Antibody Fv designs against a Bacillota molybdopterin oxidoreductase

The target is a molybdopterin oxidoreductase from Bacillota, possibly a single domain: METKYTCIVCPRSCDLVVFEQDGEWKVKGNSCPRGAEYGLNEHTHPKRMITTTVKMAHAKDNHRLLPVISSDFVPKEKLKDCLSYLYGLEIEAPVKLHDKIVENILDTGVDILAARDMERME

The starting Fv, numbered sequentially along each chain: VH: EVQLVQSGAEVKKPGESLKISCKGSGYTFTSYRMGWVRQMPGKGLEWMGDIIPSNSRTTYSEKFKVQVTISADKSISTAYLQWSSLKASDTAMYYCARALEQSLYVMNVILGYWGQGTLVTVSS VL: DIVMTQTPLSLSVTPGQPASISCRSSQSLQNDFGINYLHWYLQKPGQSPQLLIYKASNRASGVPDRFSGSGSGTDFTLKISRVEAEDVGVYYCSQSRRRPPTFGQGTKVEIK

This is the structural model for those sequences.
Amino acid sequence: METKYTCIVCPRSCDLVVFEQDGEWKVKGNSCPRGAEYGLNEHTHPKRMITTTVKMAHAKDNHRLLPVISSDFVPKEKLKDCLSYLYGLEIEAPVKLHDKIVENILDTGVDILAARDMERME
Amino acid sequence: EVQLVQSGAEVKKPGESLKISCKGSGYTFTSYRMGWVRQMPGKGLEWMGDIIPSNSRTTYSEKFKVQVTISADKSISTAYLQWSSLKASDTAMYYCARALEQSLYVMNVILGYWGQGTLVTVSS
Amino acid sequence: DIVMTQTPLSLSVTPGQPASISCRSSQSLQNDFGINYLHWYLQKPGQSPQLLIYKASNRASGVPDRFSGSGSGTDFTLKISRVEAEDVGVYYCSQSRRRPPTFGQGTKVEIK
Repeated sequence: METKYTCIVCPRSCDLVVFEQDGEWKVKGNSCPRGAEYGLNEHTHPKRMITTTVKMAHAKDNHRLLPVISSDFVPKEKLKDCLSYLYGLEIEAPVKLHDKIVENILDTGVDILAARDMERME
Repeated sequence: EVQLVQSGAEVKKPGESLKISCKGSGYTFTSYRMGWVRQMPGKGLEWMGDIIPSNSRTTYSEKFKVQVTISADKSISTAYLQWSSLKASDTAMYYCARALEQSLYVMNVILGYWGQGTLVTVSS
Repeated sequence: DIVMTQTPLSLSVTPGQPASISCRSSQSLQNDFGINYLHWYLQKPGQSPQLLIYKASNRASGVPDRFSGSGSGTDFTLKISRVEAEDVGVYYCSQSRRRPPTFGQGTKVEIK
């Protein structure tokens, strides 16, 4: 089975293929050794940024959702749990841009930050 | 494992000050709200207020707003409940309780983990 | 403030038999997204309260599956399918839909 990646470590943007051979992961299509390392790490330790919304109460103009972003990448295997956790929250205004809505989400070392200001209703 | 260890029982006279403590361990102290709950002898549970330990933002029940001060020292993972002048009617068991959810701005706090309680007795 | 009313206030149960506790709120505990902010606690004799059920029907970590919660809006029920000796104590419902969070008056469960 082959999995494809676009290498981001150099301007060439190589099309990488990661495949299993004899119980080991191998990479082809890279133009440099760092491309092979990138492909292997992406396949074996994938990470993702979180960009989503959380439920909001008491916001001015009755905004019900706050856009949030993660402070860093989270392991792909934890992404579903993090999103499920965030979907289950309801937070209250006011918040300011980059306020830590959740600190160290699910012990990832990653914070979830407000992506905008949200004023409180009167 | 999440643990909330409260300071020991207190016996005080009316008019005295008191500060009781709740030390959190087994989790990142600054990631969760910490609340205080009163239980008067033979009675049910009353929420007093809570604190966001990272910035000391507090929310109080209107009943307790002017009677107690809630604070925290994040450098030692400890929350406090404080009276400037105790009354006999303050005789009660006081619990600290940590929010279940890892959000600092949750509107709907669920008290997931509780300390062992601090008995405060105020009598002349 | 939202008033939480529990029934019964006292319940005496033969071991192995079911038990049911009702909780009614003076206002709906359901938010715009359908989540009910109703929680159940057990305070065993001489102990601090422990969370049993949150958001009406979710068991807290380590809570046996003989405990279940149901209900919506203003009417909620805690059920114990088979009462054991370790289940004795006072059960409280609580709401966190609106500040201040409030508790029911408690239901004392005893073994016959």

All structures and binding effects here come from computation, not measurement.

Once leucine in place of heavy-chain Glu101 and arginine in place of heavy-chain Tyr105 are introduced, the Fv is predicted to bind more weakly. Neither this design nor the start settles reliably on the target, so contacts cannot explain the difference. The start remains the working design.

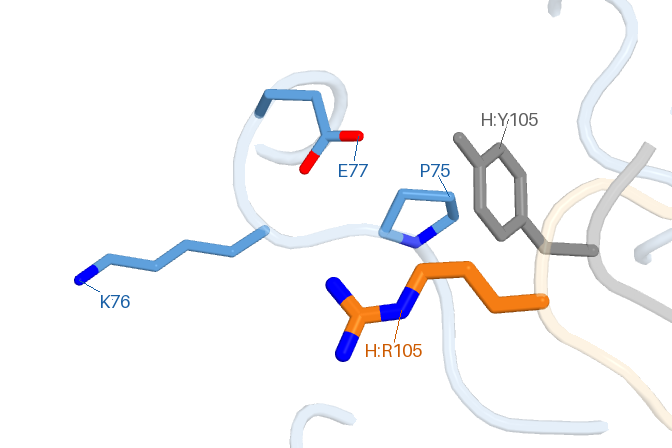
Arginine (orange) in place of heavy-chain Tyr105 (gray), with target Pro75, Lys76 and Glu77 (blue) and the old binder laid onto the new pose. In every panel, a dashed line is a polar contact in that particular model; the discussion ignores those that don't recur across predictions.

With tryptophan in place of heavy-chain Gln102 and lysine in place of heavy-chain Tyr105, predicted affinity falls. The placement is again too uncertain to interpret, and neither swap is kept.

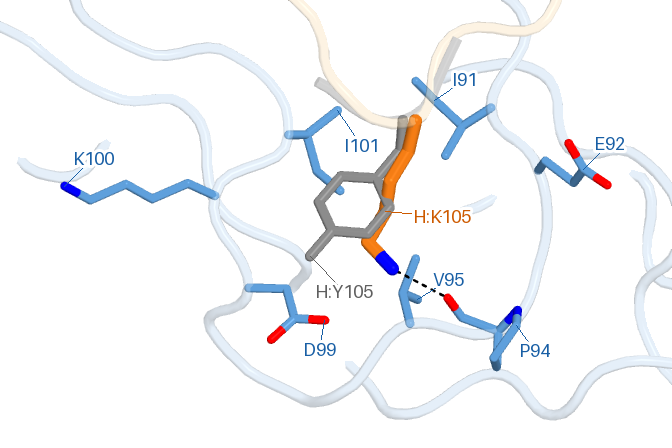
Lysine in place of heavy-chain Tyr105, with target Ile91, Glu92, Val95 and Asp99.

Predicted affinity for glycine in place of heavy-chain Ser56 and alanine in place of heavy-chain Ser103 is improved. The Fv now takes a defined position. Ala103, in CDR-H3, grazes target Tyr85, Ile101 and Val102, while Gly56, in CDR-H2, makes no lasting contact. A methyl group may suit those largely nonpolar neighbors better than a hydroxyl, though glycine's flexibility could also contribute. Both swaps enter the working design.

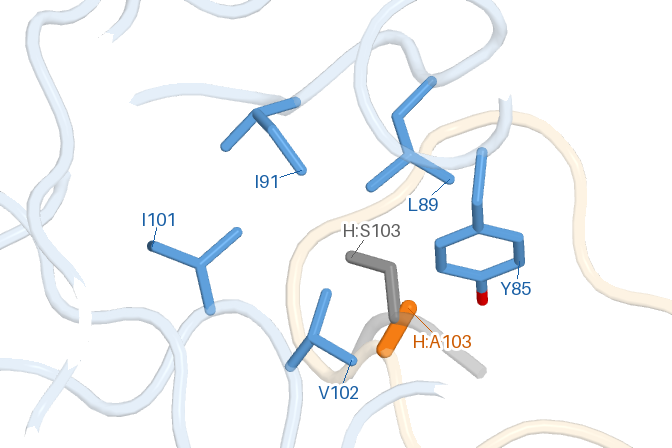
Alanine in place of heavy-chain Ser103, with target Tyr85, Ile101 and Val102.

Once leucine replaces heavy-chain Glu101 and tryptophan replaces light-chain Arg99, modelled binding becomes far weaker. In the working design, Glu101 rests against target Tyr85, and Arg99, in CDR-L3, forms a salt bridge with target Glu92. The variant has no dependable placement. Tryptophan cannot preserve that charge pair, but either swap could be responsible.

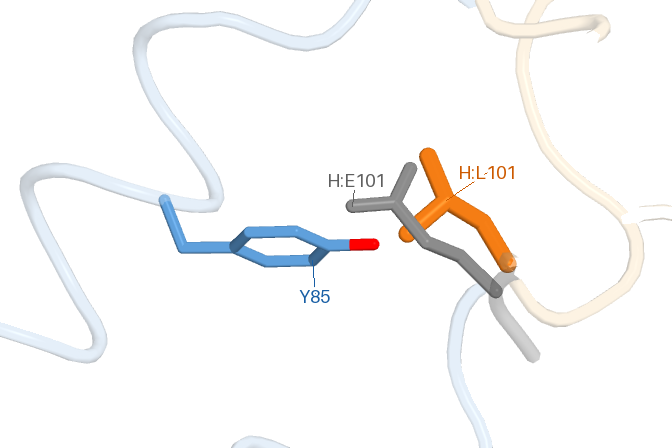
Leucine in place of heavy-chain Glu101, laid onto the earlier design's pose, with target Tyr85.

The next design has asparagine in place of both heavy-chain Ser31 and heavy-chain Tyr105, and its predicted affinity falls sharply. Ser31, in CDR-H1, had hydrogen-bonded to target Glu103. Tyr105 had lain against target Ile91, Val95, Asp99 and Ile101, with a hydrogen bond to Asp99 and a backbone pairing with Glu92. The pose now becomes uncertain, plausibly in part because small, polar asparagine cannot cover the surface that the ring did.

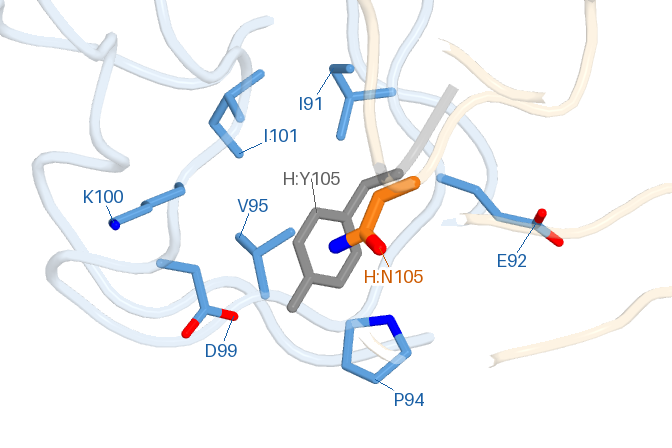
Asparagine in place of heavy-chain Tyr105, with target Ile91, Val95, Asp99 and Ile101.

Expected affinity for arginine in place of heavy-chain Glu101 is severely compromised. This swap alone leaves the Fv without a reliable pose. Glutamate's site against target Tyr85 apparently does not tolerate a longer, positively charged side chain.

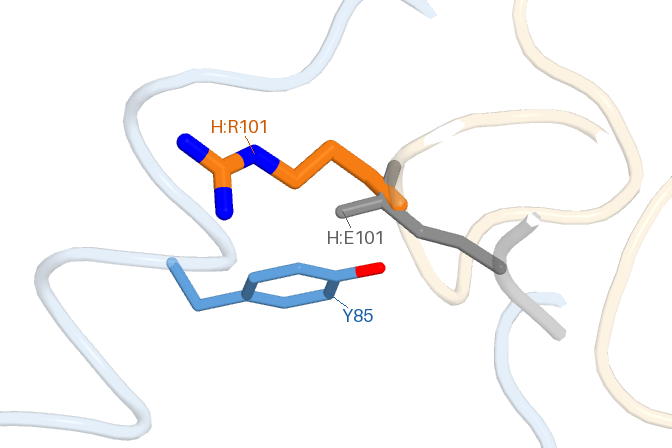
Arginine in place of heavy-chain Glu101, with target Tyr85.

Once aspartate stands in place of heavy-chain Leu104, the Fv is predicted to be a far weaker binder. Leu104 had made a backbone hydrogen bond with target Ile101. Aspartate could in principle do the same, so that contact does not explain why the pose is lost. A negative charge may be unwelcome here, or the loop may change shape.

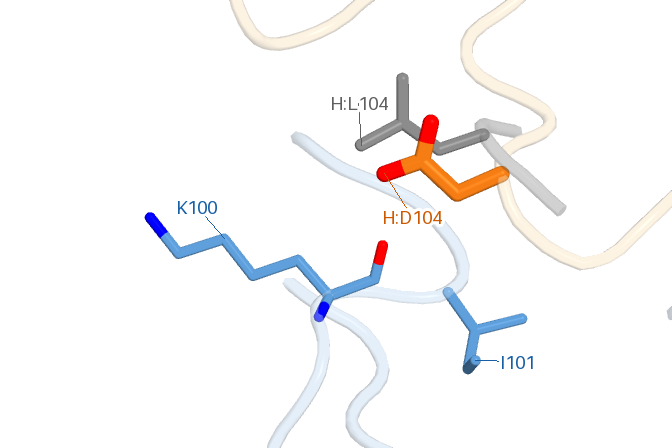
Aspartate in place of heavy-chain Leu104, laid onto the earlier design's pose, with target Lys100 and Ile101.

With leucine in place of light-chain Asn31, computed affinity rises greatly. The asparagine, in CDR-L1, only brushed target Gly88, whereas leucine sits against Lys55, Gly88 and Leu89. Better nonpolar packing probably accounts for the gain. It comes despite losses in the heavy chain, where Gln102 gives up a hydrogen bond to the backbone of target Asn104, and Leu104 and Tyr105 lose their contacts with target Ile101. This becomes the working design.

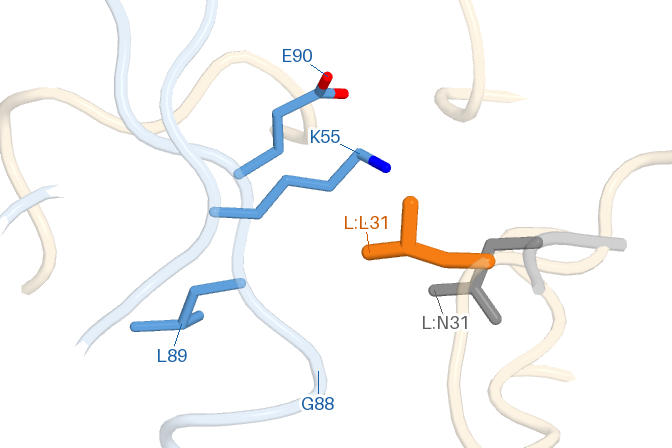
Leucine in place of light-chain Asn31, with target Lys55, Gly88 and Leu89.

Predicted affinity for threonine in place of heavy-chain Tyr105 and alanine in place of light-chain Tyr37 is much reduced. Tyr105 had covered target Val95 and Asp99 and paired with the Glu92 backbone, while Tyr37 had hydrogen-bonded to the backbone of target Gly88. With both rings gone, no trustworthy pose remains, and their contributions cannot be separated.

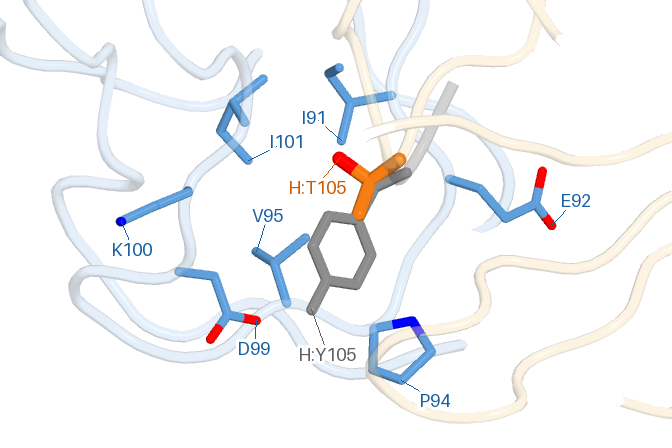
Threonine in place of heavy-chain Tyr105, with target Glu92, Val95 and Asp99.

Once threonine replaces heavy-chain Ser31 and glutamate replaces heavy-chain Arg57, predicted binding is far weaker. Thr31 touches target Glu103 but lacks serine's hydrogen bond. Arg57, in CDR-H2, had leaned on target Pro94 and hydrogen-bonded to the backbones of Glu92 and Pro94. Glutamate holds no contact there, probably because it cannot donate to backbone carbonyls. New packing between heavy-chain Val106 and target Leu89 does not compensate.

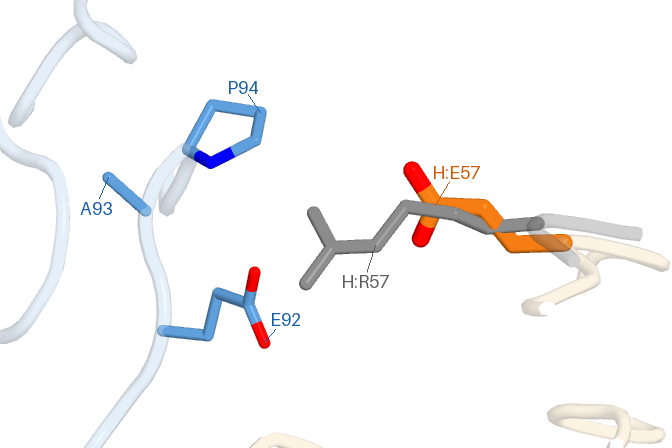
Glutamate in place of heavy-chain Arg57, with target Glu92, Ala93 and Pro94.

With glycine in place of heavy-chain Val106 and isoleucine in place of heavy-chain Met107, modelled affinity falls. Position 106 meets the target only lightly before and after. Isoleucine keeps methionine's backbone bond with target Glu90 and its packing against Glu90 and Glu92, but no longer reaches Ala57 and His58. That shorter reach may contribute to the loss, even as nearby CDR-H3 residues gain contacts with target Leu89 and Ile101.

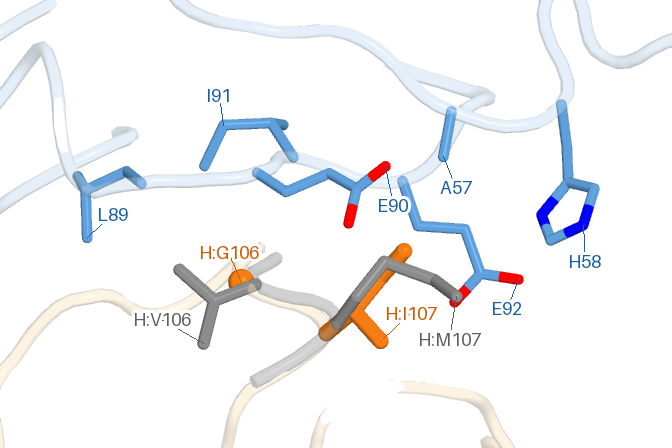
Isoleucine and glycine in place of heavy-chain Met107 and Val106, with target Ala57, His58 and Leu89 through Glu92.

Computed affinity for leucine in place of heavy-chain Asn108 and methionine in place of light-chain Tyr37 is severely compromised. Asn108 had only skimmed target Glu90, and neither new residue engages the target consistently. Losing the tyrosine's hydrogen bond to target Gly88 seems the likelier cause. Although other contacts form, heavy-chain Gln102 also loses its backbone bond with target Glu103, and light-chain Leu31 leaves target Lys55.

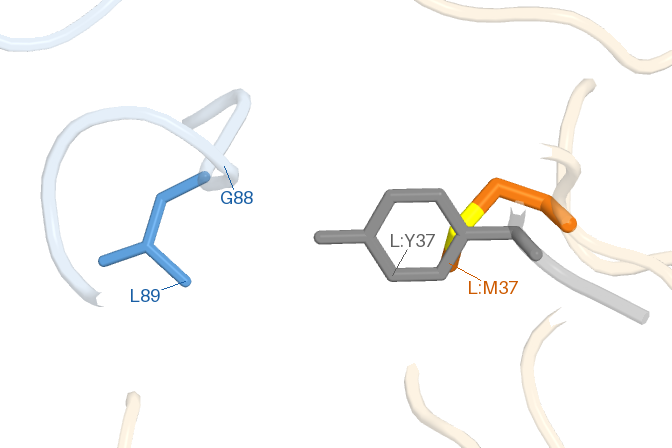
Methionine in place of light-chain Tyr37, with target Gly88 and Leu89.

Once methionine in place of heavy-chain Gln102 and arginine in place of heavy-chain Val106 are introduced, the Fv is expected to bind far more weakly. Met102 lies against target Glu103 and Asn104 without glutamine's backbone bond to Glu103. Arg106 hydrogen-bonds to target Tyr85 and presses on Leu89, doing more than valine did. These added contacts may come at the cost of the loop's backbone alignment.

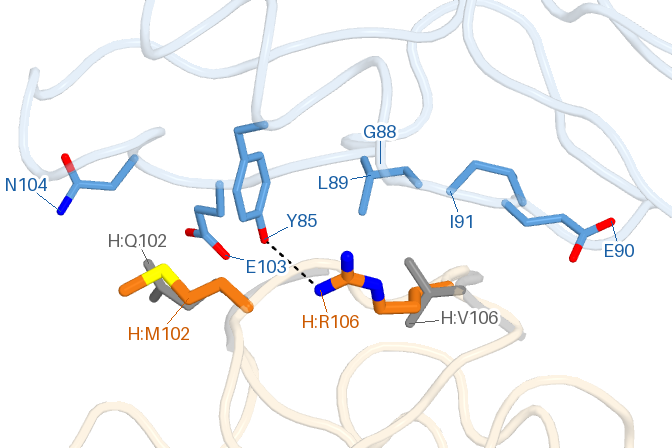
Methionine and arginine in place of heavy-chain Gln102 and Val106, with target Tyr85, Leu89, Glu103 and Asn104.

With asparagine in place of heavy-chain Met107 and leucine in place of light-chain Tyr37, predicted affinity drops steeply. Asn107 keeps the backbone pairing and adds hydrogen bonds to target Glu90 and Glu92, but methionine's packing, including that on Ala57 and His58, is gone. Leu37 loses the bond to target Gly88. The new polar bonds, which must compete with water, apparently cannot repay these losses, even with added contacts elsewhere in CDR-H3.

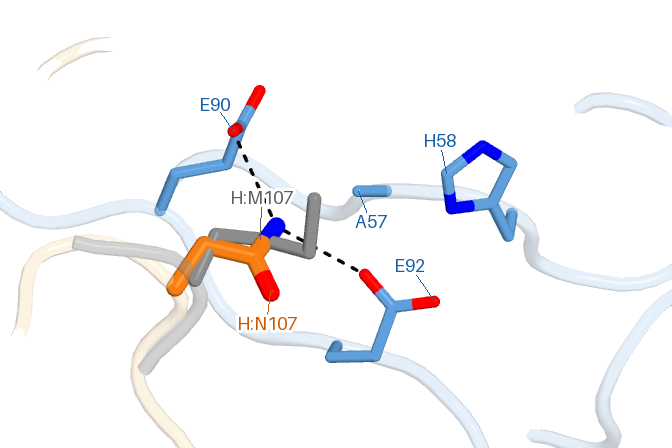
Asparagine in place of heavy-chain Met107, with target Ala57, His58, Glu90 and Glu92.

Modelled affinity for phenylalanine in place of heavy-chain Val106 and lysine in place of light-chain Leu31 is much reduced. The Fv can no longer be placed reliably. Lysine would bring a positive charge to where leucine lay against target Lys55, and phenylalanine may crowd the target strand at Leu89 through Ile91. Either could be the cause.

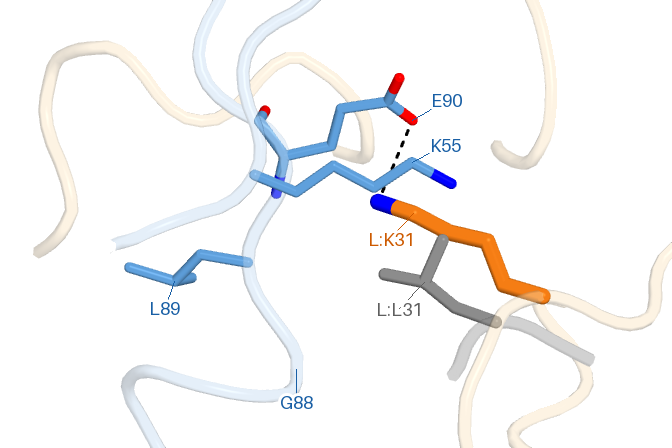
Lysine in place of light-chain Leu31, with target Lys55, Gly88 and Leu89.

Once valine replaces heavy-chain Ala103 and asparagine replaces heavy-chain Val106, the Fv is predicted to bind more tightly. Where alanine made glancing contact, Val103 fits against target Leu89 and Val102. Asn106 only brushes target Glu90, which light-chain Leu31 now also contacts. Fuller occupation of the hydrophobic patch is a reasonable explanation, though neither swap is tested alone. Both join the working design.

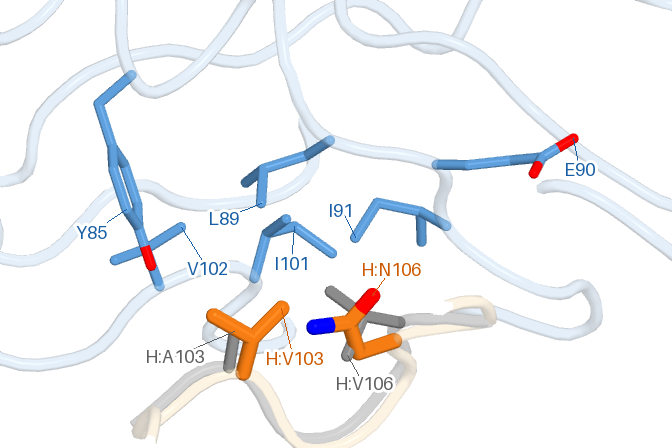
Valine and asparagine in place of heavy-chain Ala103 and Val106, with target Leu89, Glu90 and Val102.

With isoleucine in place of heavy-chain Met107 and methionine in place of light-chain Asp32, computed affinity falls sharply. Ile107 holds on to target Glu90 but loses the packing on Ala57, His58 and Glu92. Met32 merely grazes target Lys55 and Tyr87, where aspartate had formed a salt bridge with Lys55. Both losses probably matter, amid smaller shifts elsewhere, and the swaps are dropped.

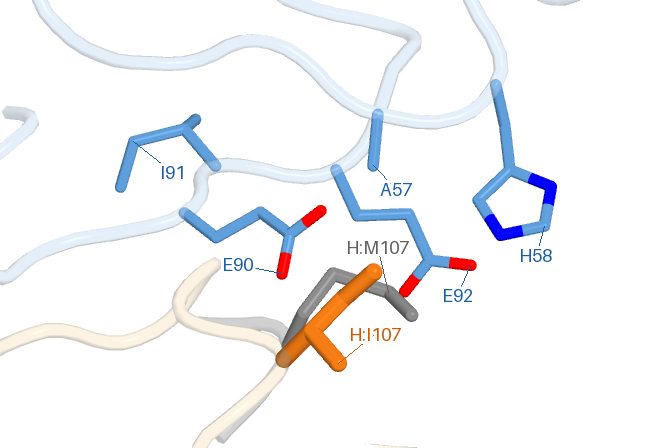
Isoleucine in place of heavy-chain Met107, with target Ala57, His58, Glu90 and Glu92.

The best design overall carries heavy-chain Gly56, Val103 and Asn106 with light-chain Leu31. It has a well-defined modelled interface and is predicted to bind far better than the start.

Its sequence: VH: EVQLVQSGAEVKKPGESLKISCKGSGYTFTSYRMGWVRQMPGKGLEWMGDIIPSNGRTTYSEKFKVQVTISADKSISTAYLQWSSLKASDTAMYYCARALEQVLYNMNVILGYWGQGTLVTVSS VL: DIVMTQTPLSLSVTPGQPASISCRSSQSLQLDFGINYLHWYLQKPGQSPQLLIYKASNRASGVPDRFSGSGSGTDFTLKISRVEAEDVGVYYCSQSRRRPPTFGQGTKVEIK

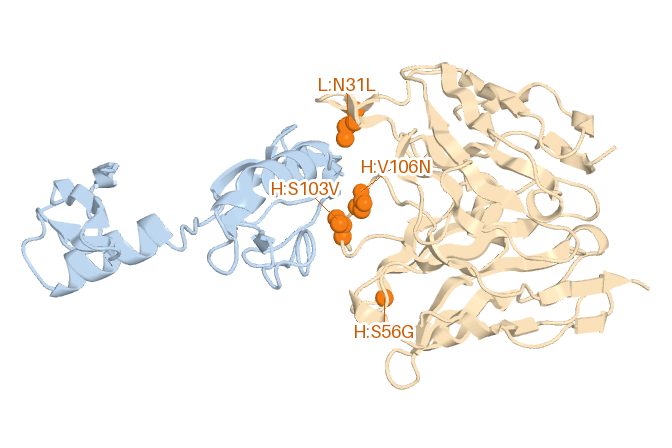
The final complex, with the target pale blue, the binder pale orange and the side chains that differ from the start as orange spheres.

The predictions favor a CDR-H3 that pairs its backbone with the target's, with heavy-chain Gln102, Tyr105 and Met107 bonding to target Glu103, Glu92 and Glu90 respectively. Along that loop they favor glutamate at 101 against target Tyr85, a compact hydrophobic residue at 103 against Leu89 and Val102, tyrosine at 105 over Val95 and Asp99, and a long, flexible nonpolar side chain at 107 that reaches Ala57 and His58. Heavy-chain Ser31 adds a hydrogen bond to target Glu103, and heavy-chain Arg57 bonds to the target backbone at Glu92 and Pro94.

In the light chain, they favor leucine at 31, tyrosine at 37 for the target's Gly88 backbone, and complementary charges, with Asp32 facing target Lys55 and Arg97 and Arg99 facing target Glu90 and Glu92. Light-chain Phe33 and Ile35 cover target Tyr87 and Gly88, but they are untested, as is Arg97, which also lies near the like charge of target Lys55.

The clearest swaps to avoid are arginine at heavy-chain 101 and aspartate at heavy-chain 104, each predicted to be very costly alone. Paired swaps also argue, less directly, against bulky residues at heavy-chain 106, a positive charge at light-chain 31, and replacing heavy-chain Arg57, Tyr105 or Met107, light-chain Tyr37, or the salt-bridging light-chain Asp32 and Arg99.